Mutating a nanobody against a Bacteroidales clan AA aspartic protease

The nanobody covered a mixed surface on its target, a clan AA aspartic protease from a Bacteroidales bacterium. Helix and strand residues formed a hydrophobic patch, one loop offered an aspartate and other hydrogen-bonding groups, and another presented an isoleucine among polar neighbors.

Target sequence: MIVKIPFQIIELESQSYHIVVDGKVDGIKLAFIIDTGASRTIIDKCYAEKLEKLPFGTETPMATGLSAEQIPVELYNISLLKLKDVPFKDVQVLTADLNPINEVYSKITGKKIGGLIGCDFLMKNIKTIDFKGKCLKVSKEK

Starting nanobody: QVQLVETGGGLVQPGGSLRLSCTASGFIFDIYFMTWYRQAPGKQRELVAVIYGSLGITNYTDSVRGRFTISRDNTKNMVYLQMNSLKPEDTAVYYCNVLGGSSWGQGTQVTVSS

Predicted complex (target, then binder):
């Protein structure tokens, strides 16, 4: 079964188009940018307070390229991530301060961005990005 | 480990231009906010510009908005700062980093004087 997750296309500057999906992290509403150019999914660190923190930098330093002492990046588990009403369980995310993005985004669009969905999530969970239909397509079984 | 190398500084007259370059290695470049900071003599290091990933989302401190442009090339792990209409108050050592990073390069000196 194919489930459709509708998204918005937002133009930030001339021909600078971003895909945005409203969603929830453990019941808290936020918006996500879909970023096919990013290898990892990120959530604003302000949403991470109640999330399960995971070990980071202990196994694959080259994959992260960083120690915790040099860059303020932490890994968390989201028990339930929703994109629109479509649930995804146990989504691993890195954290970052998204205030610099939001200073621009809020002034132009009125939206506050709470996360950036990268290729780690997209490759695992998303079948199709349909630009004409303005939706993500997900295969759901059972 | 993280390594950051800044180049392209120099002496320039008011109204002139410079392009700074930053080579970054030792991390997952495409997911980080890359930044330029500057530190004038006797002052604290201050944020100048920030750019996120491949999306090209940028922000600037007000004193440089419209004059400076941050950009990046993910295939080369490079960050750039194009500085136009330079003013004497832009004189500083310029550093690149990841946002919130504690590992610093040596920086590159920019001097704007007549």

All structures and binding changes were computed from modelled interfaces, not measured. Each mutant was made from the parent sequence, meaning the best design up to that point. Residues belong to the nanobody unless marked as the target's, and numbering is sequential along each chain, with no antibody scheme.

1. L99I left the nanobody a weaker predicted binder. In CDR3, L99 had rested against target P100, whereas the mutant had no reliable pose. Branching nearer the backbone may have fitted poorly against this helix.

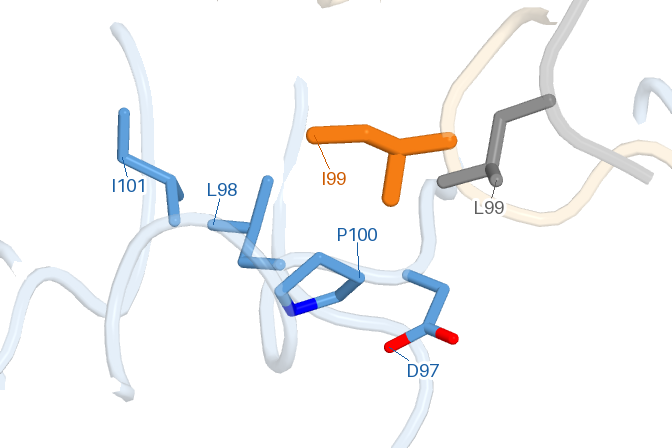
L99I near target D97, L98, P100 and I101, with the old side chain gray, the new one orange and target residues blue. Here and below, any dashes link polar atoms that lie close in one sampled model; the text follows the consensus of the predictions, so the two can differ.

2. Against the parent sequence, D30E/N59S ranked lower for predicted binding. D30 in CDR1 had hydrogen-bonded to target S39, and N59 in CDR2 to target E103 and the P100 backbone. Changing side-chain lengths could have broken these bonds, but the pose was uncertain and neither mutation was tested alone.

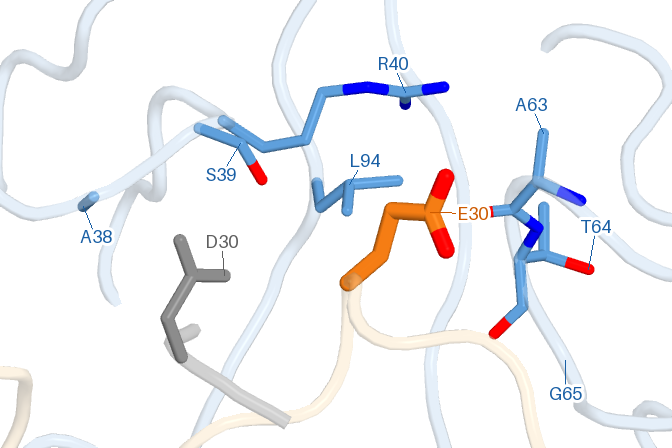
D30E, laid onto the earlier pose, near target A38, S39 and R40.

3. With I28N/S102D, predicted binding went down. I28 had only grazed target S39, while S102 had hydrogen-bonded to the backbone of target E69. An aspartate beside that glutamate might have been repelled, though no dependable pose emerged to show it.

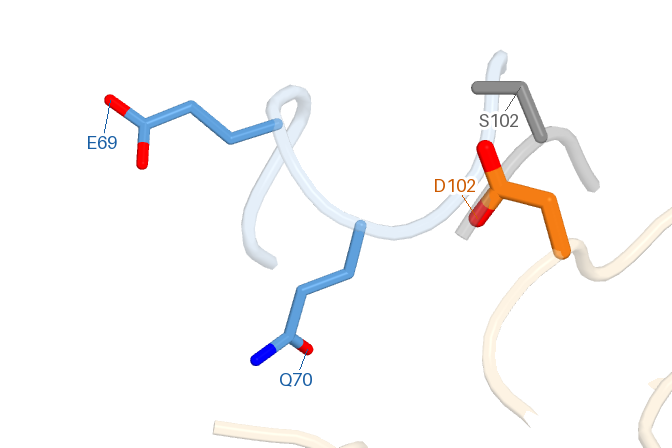
S102D near target E69 and Q70.

4. G26S/L55I made a weaker binder in the model, with no convincing placement. G26 had lacked steady contact, whereas L55 had nestled against target H18, I33 and D35. That made the reshaped side chain at 55 the likelier cause, although losing glycine's flexibility could also have mattered.

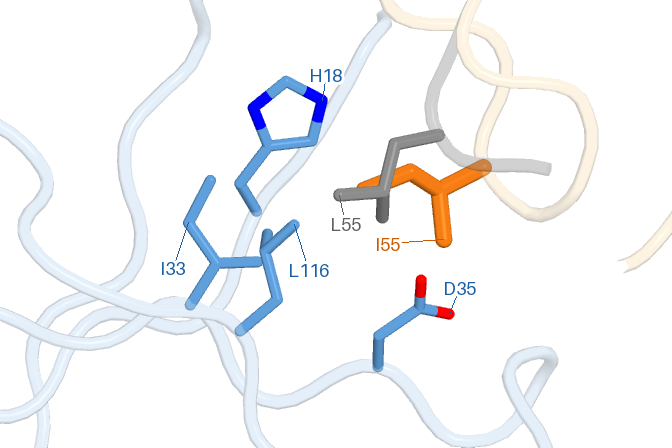
L55I near target H18, I33, D35 and L116.

5. Y32H ranked below the parent sequence for predicted binding. The CDR1 tyrosine had lain against target I71 and V73. The smaller, more polar histidine may have covered them less well in this background, but its position was unresolved.

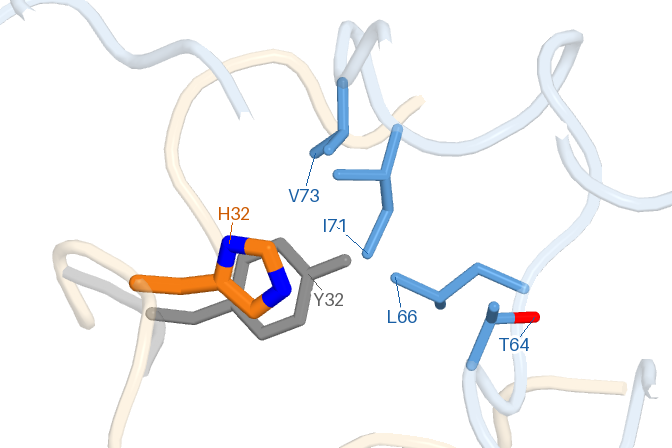
Y32H, laid onto the earlier pose, near target I71 and V73.

6. When F27L/G101F was applied, computed binding fell. F27 had made no lasting contact, and G101 had only brushed target Q70 and P72. The mutant could not be placed confidently, and the contacts did not explain the loss.

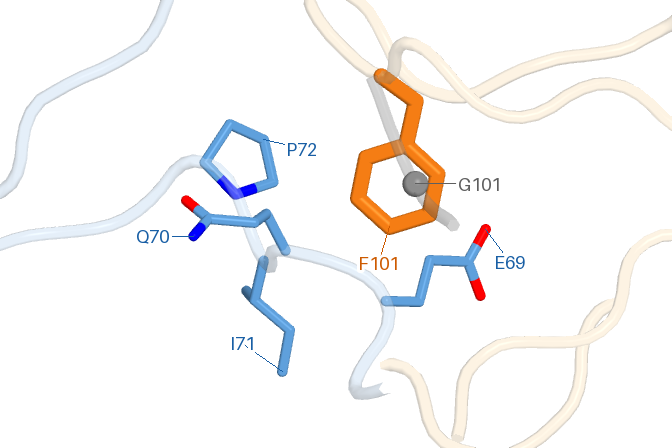
G101F near target E69, Q70, I71 and P72.

7. N59L left the nanobody a stronger predicted binder and entered the parent sequence. Asparagine's hydrogen bonds gave way to leucine's contacts with target L12, I101 and Y105. The pose shifted, bringing F33 onto target L116 and V50 onto target I101, while S54 lost its bond to target D35. Burying hydrophobic surface apparently outweighed the polar losses.

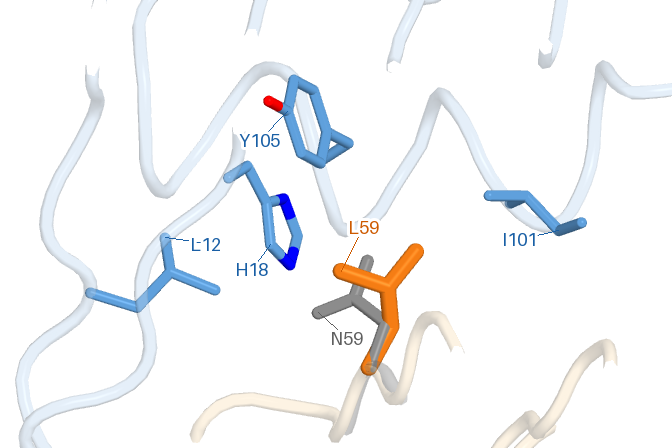
N59L near target L12, I101 and Y105, with the old binder laid onto the new pose.

8. Compared with the new parent sequence, Y32H ranked lower for predicted binding. Histidine lost the contacts with target I71 and V73 and found no steady replacement. Y52 also lost its hydrogen bond to the target R40 backbone, and new CDR2 contacts with target I33 and G37 seemingly did not compensate.

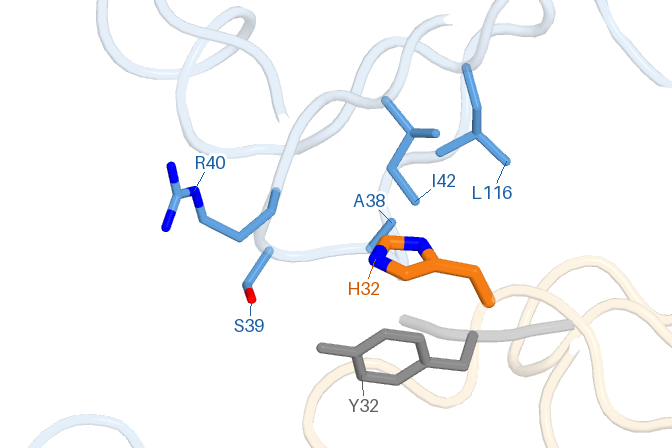
Y32H with target A38, S39, R40 and I42, the old binder laid onto the new pose.

9. With F33H, predicted binding dropped sharply. F33 had sat among target A96, L98, I101 and L116, and the mutant had no trustworthy pose. This nonpolar pocket probably offered histidine's ring nitrogens little in exchange for shedding water.

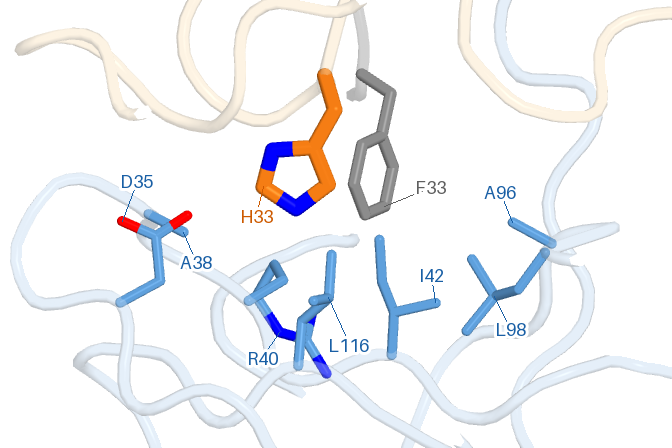
F33H near target A96, L98 and L116.

10. Y32I/I57V gave about an equally good predicted binder and was not kept. In a shifted pose, residue 32 traded target I71 and V73 for target I42. Residue 57 left target H18, I33, D35 and L116 and merely skimmed target L12 and S16. New contacts, including T35 and V50 against target P100, may have offset the losses.

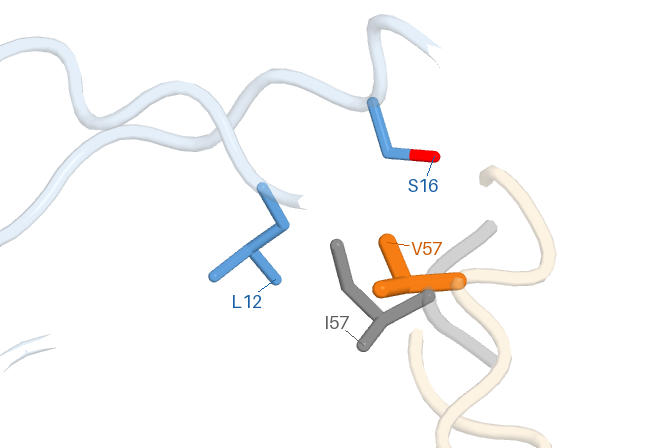
I57V near target L12 and S16, with the old binder laid onto the new pose.

11. Set against the parent sequence, Y32L/V50W ranked lower for modelled binding. Y32 had touched target I71 and V73, and V50 had touched target I101. Tryptophan may have crowded the helix, but the pose was unreliable and the mutations' effects could not be separated.

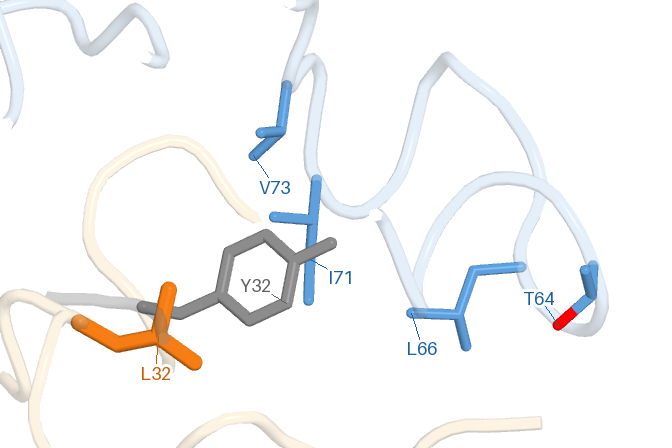
Y32L near target T64, L66, I71 and V73.

12. When G101Y was applied, predicted binding went up, and the mutation was carried forward. Glycine had scarcely reached target Q70, whereas tyrosine lay against target Q70 and I71. The ring probably added buried surface along this loop while leaving the remaining interface intact.

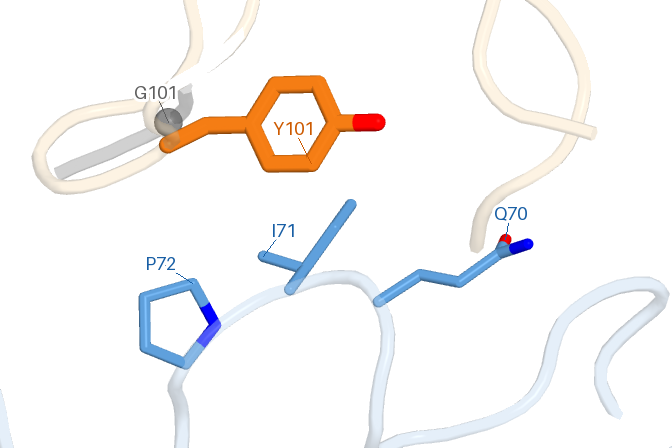
G101Y near target Q70, I71 and P72.

13. I28T left the nanobody about as good a binder in the model, so the parent sequence stayed. Threonine gave up isoleucine's contact with target T64, which suggested that this contact contributed little.

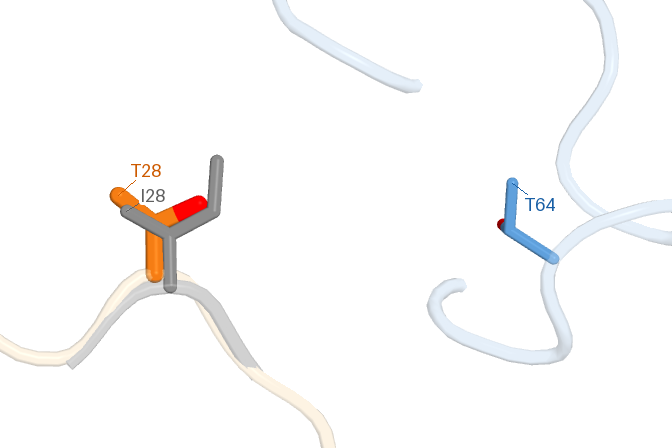
I28T near target T64.

14. G53S/I57L ranked above the parent sequence for predicted binding, and both mutations were kept. Where glycine had only grazed target G37 and A38, serine fitted against them and hydrogen-bonded to target D35. Residue 57 retained target I33 and exchanged target H18, D35 and L116 for target Y105, while S54 lost a backbone bond to target G37. A hydroxyl plausibly suited the aspartate and leucine the hydrophobic patch, but neither could be credited alone.

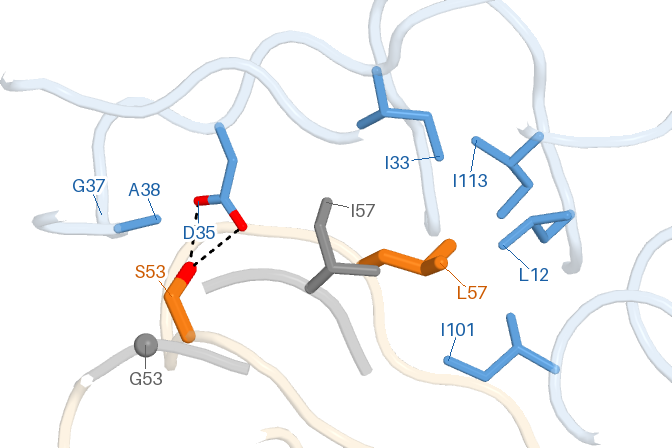
G53S/I57L near target I33, D35, G37 and A38.

15. With V50I, computed binding stayed roughly flat, and the parent sequence was unchanged. The longer side chain reached target P100 as well as I101, but L99 lost its contact with target I101, perhaps cancelling the gain.

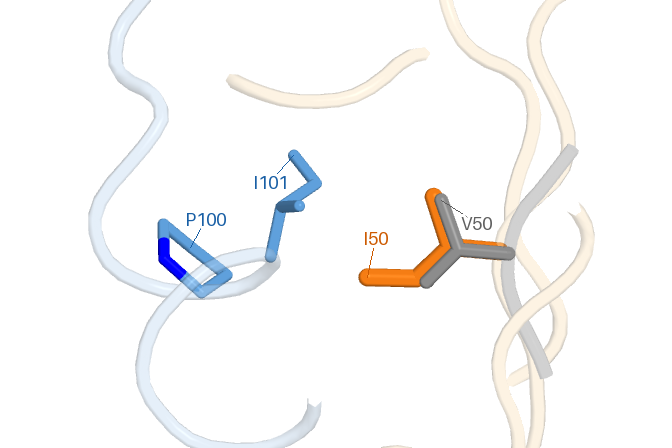
V50I near target P100 and I101.

16. G26V/Y52E left the nanobody a far weaker predicted binder. Y52 had contacted target A38, I42 and L116 and hydrogen-bonded to the target R40 backbone. Glutamate instead put a negative charge near target D35, and the pose shifted, separating I31 from target F56 and L94. Position 26 had no steady contact before or after, so repulsion and the lost ring at 52 were the likelier causes.

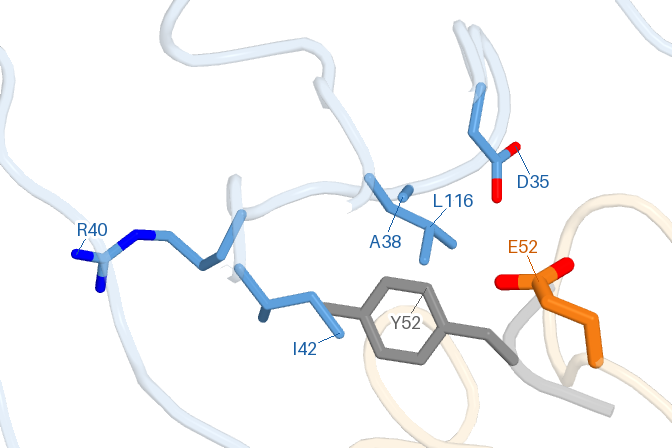
Y52E near target D35, A38, R40, I42 and L116.

17. Benchmarked against the parent sequence, Y32H/V50I ranked higher for predicted binding and was kept. H32 held target I71 but released target V73, which I31 picked up, and I50 stayed against target I101. F33 lost target I42, and Y101 lost target Q70. V50I alone had been neutral and Y32H unfavorable in earlier parents, so histidine's effect seemed to depend on the surrounding sequence. The contacts did not clearly explain the gain.

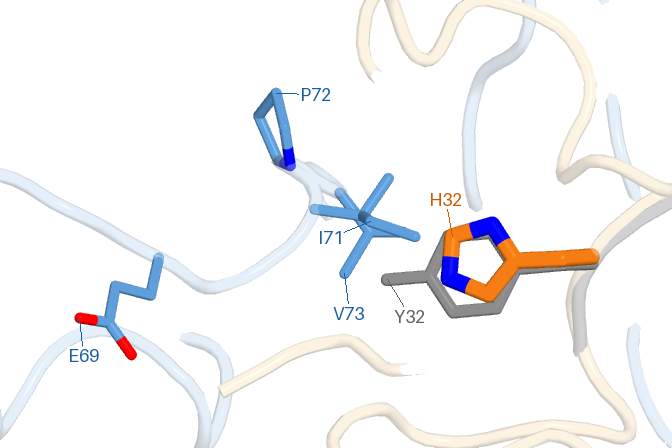
Y32H near target E69, I71, P72 and V73.

The best design overall carried Y32H/V50I/G53S/I57L/N59L/G101Y. It ranked far above the starting nanobody for predicted binding, and its interface was modelled with confidence.

Final nanobody: QVQLVETGGGLVQPGGSLRLSCTASGFIFDIHFMTWYRQAPGKQRELVAIIYSSLGLTLYTDSVRGRFTISRDNTKNMVYLQMNSLKPEDTAVYYCNVLGYSSWGQGTQVTVSS

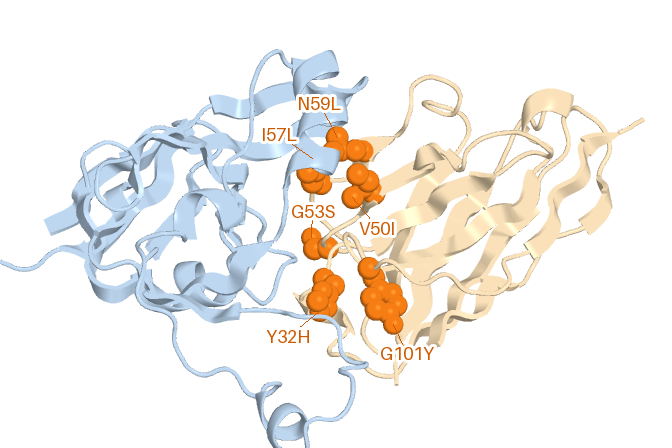
The final complex, with the target pale blue, the binder pale orange and side chains that differ from the start as orange spheres.

Taken together, the predictions favored hydrophobic coverage of the target's helix and strands. F33 filled the pocket around target L98 and L116, and leucines at 57, 59 and 99 covered target I33, P100, I101, V104 and Y105 between them. Valine or isoleucine suited position 50. At the loop bearing target D35, the favored designs offered uncharged hydrogen-bonding side chains, the aromatic Y52 and the small S53, with D30 bonding to target S39. Around target I71, they used tyrosine at 101 and a ring at 32, where histidine was favored only in the final background.

The predictions argued most strongly against a polar ring at 33 and, from a paired mutation, a negative charge at 52. They also disfavored isoleucine at 99 and, less certainly, a very bulky residue at 50.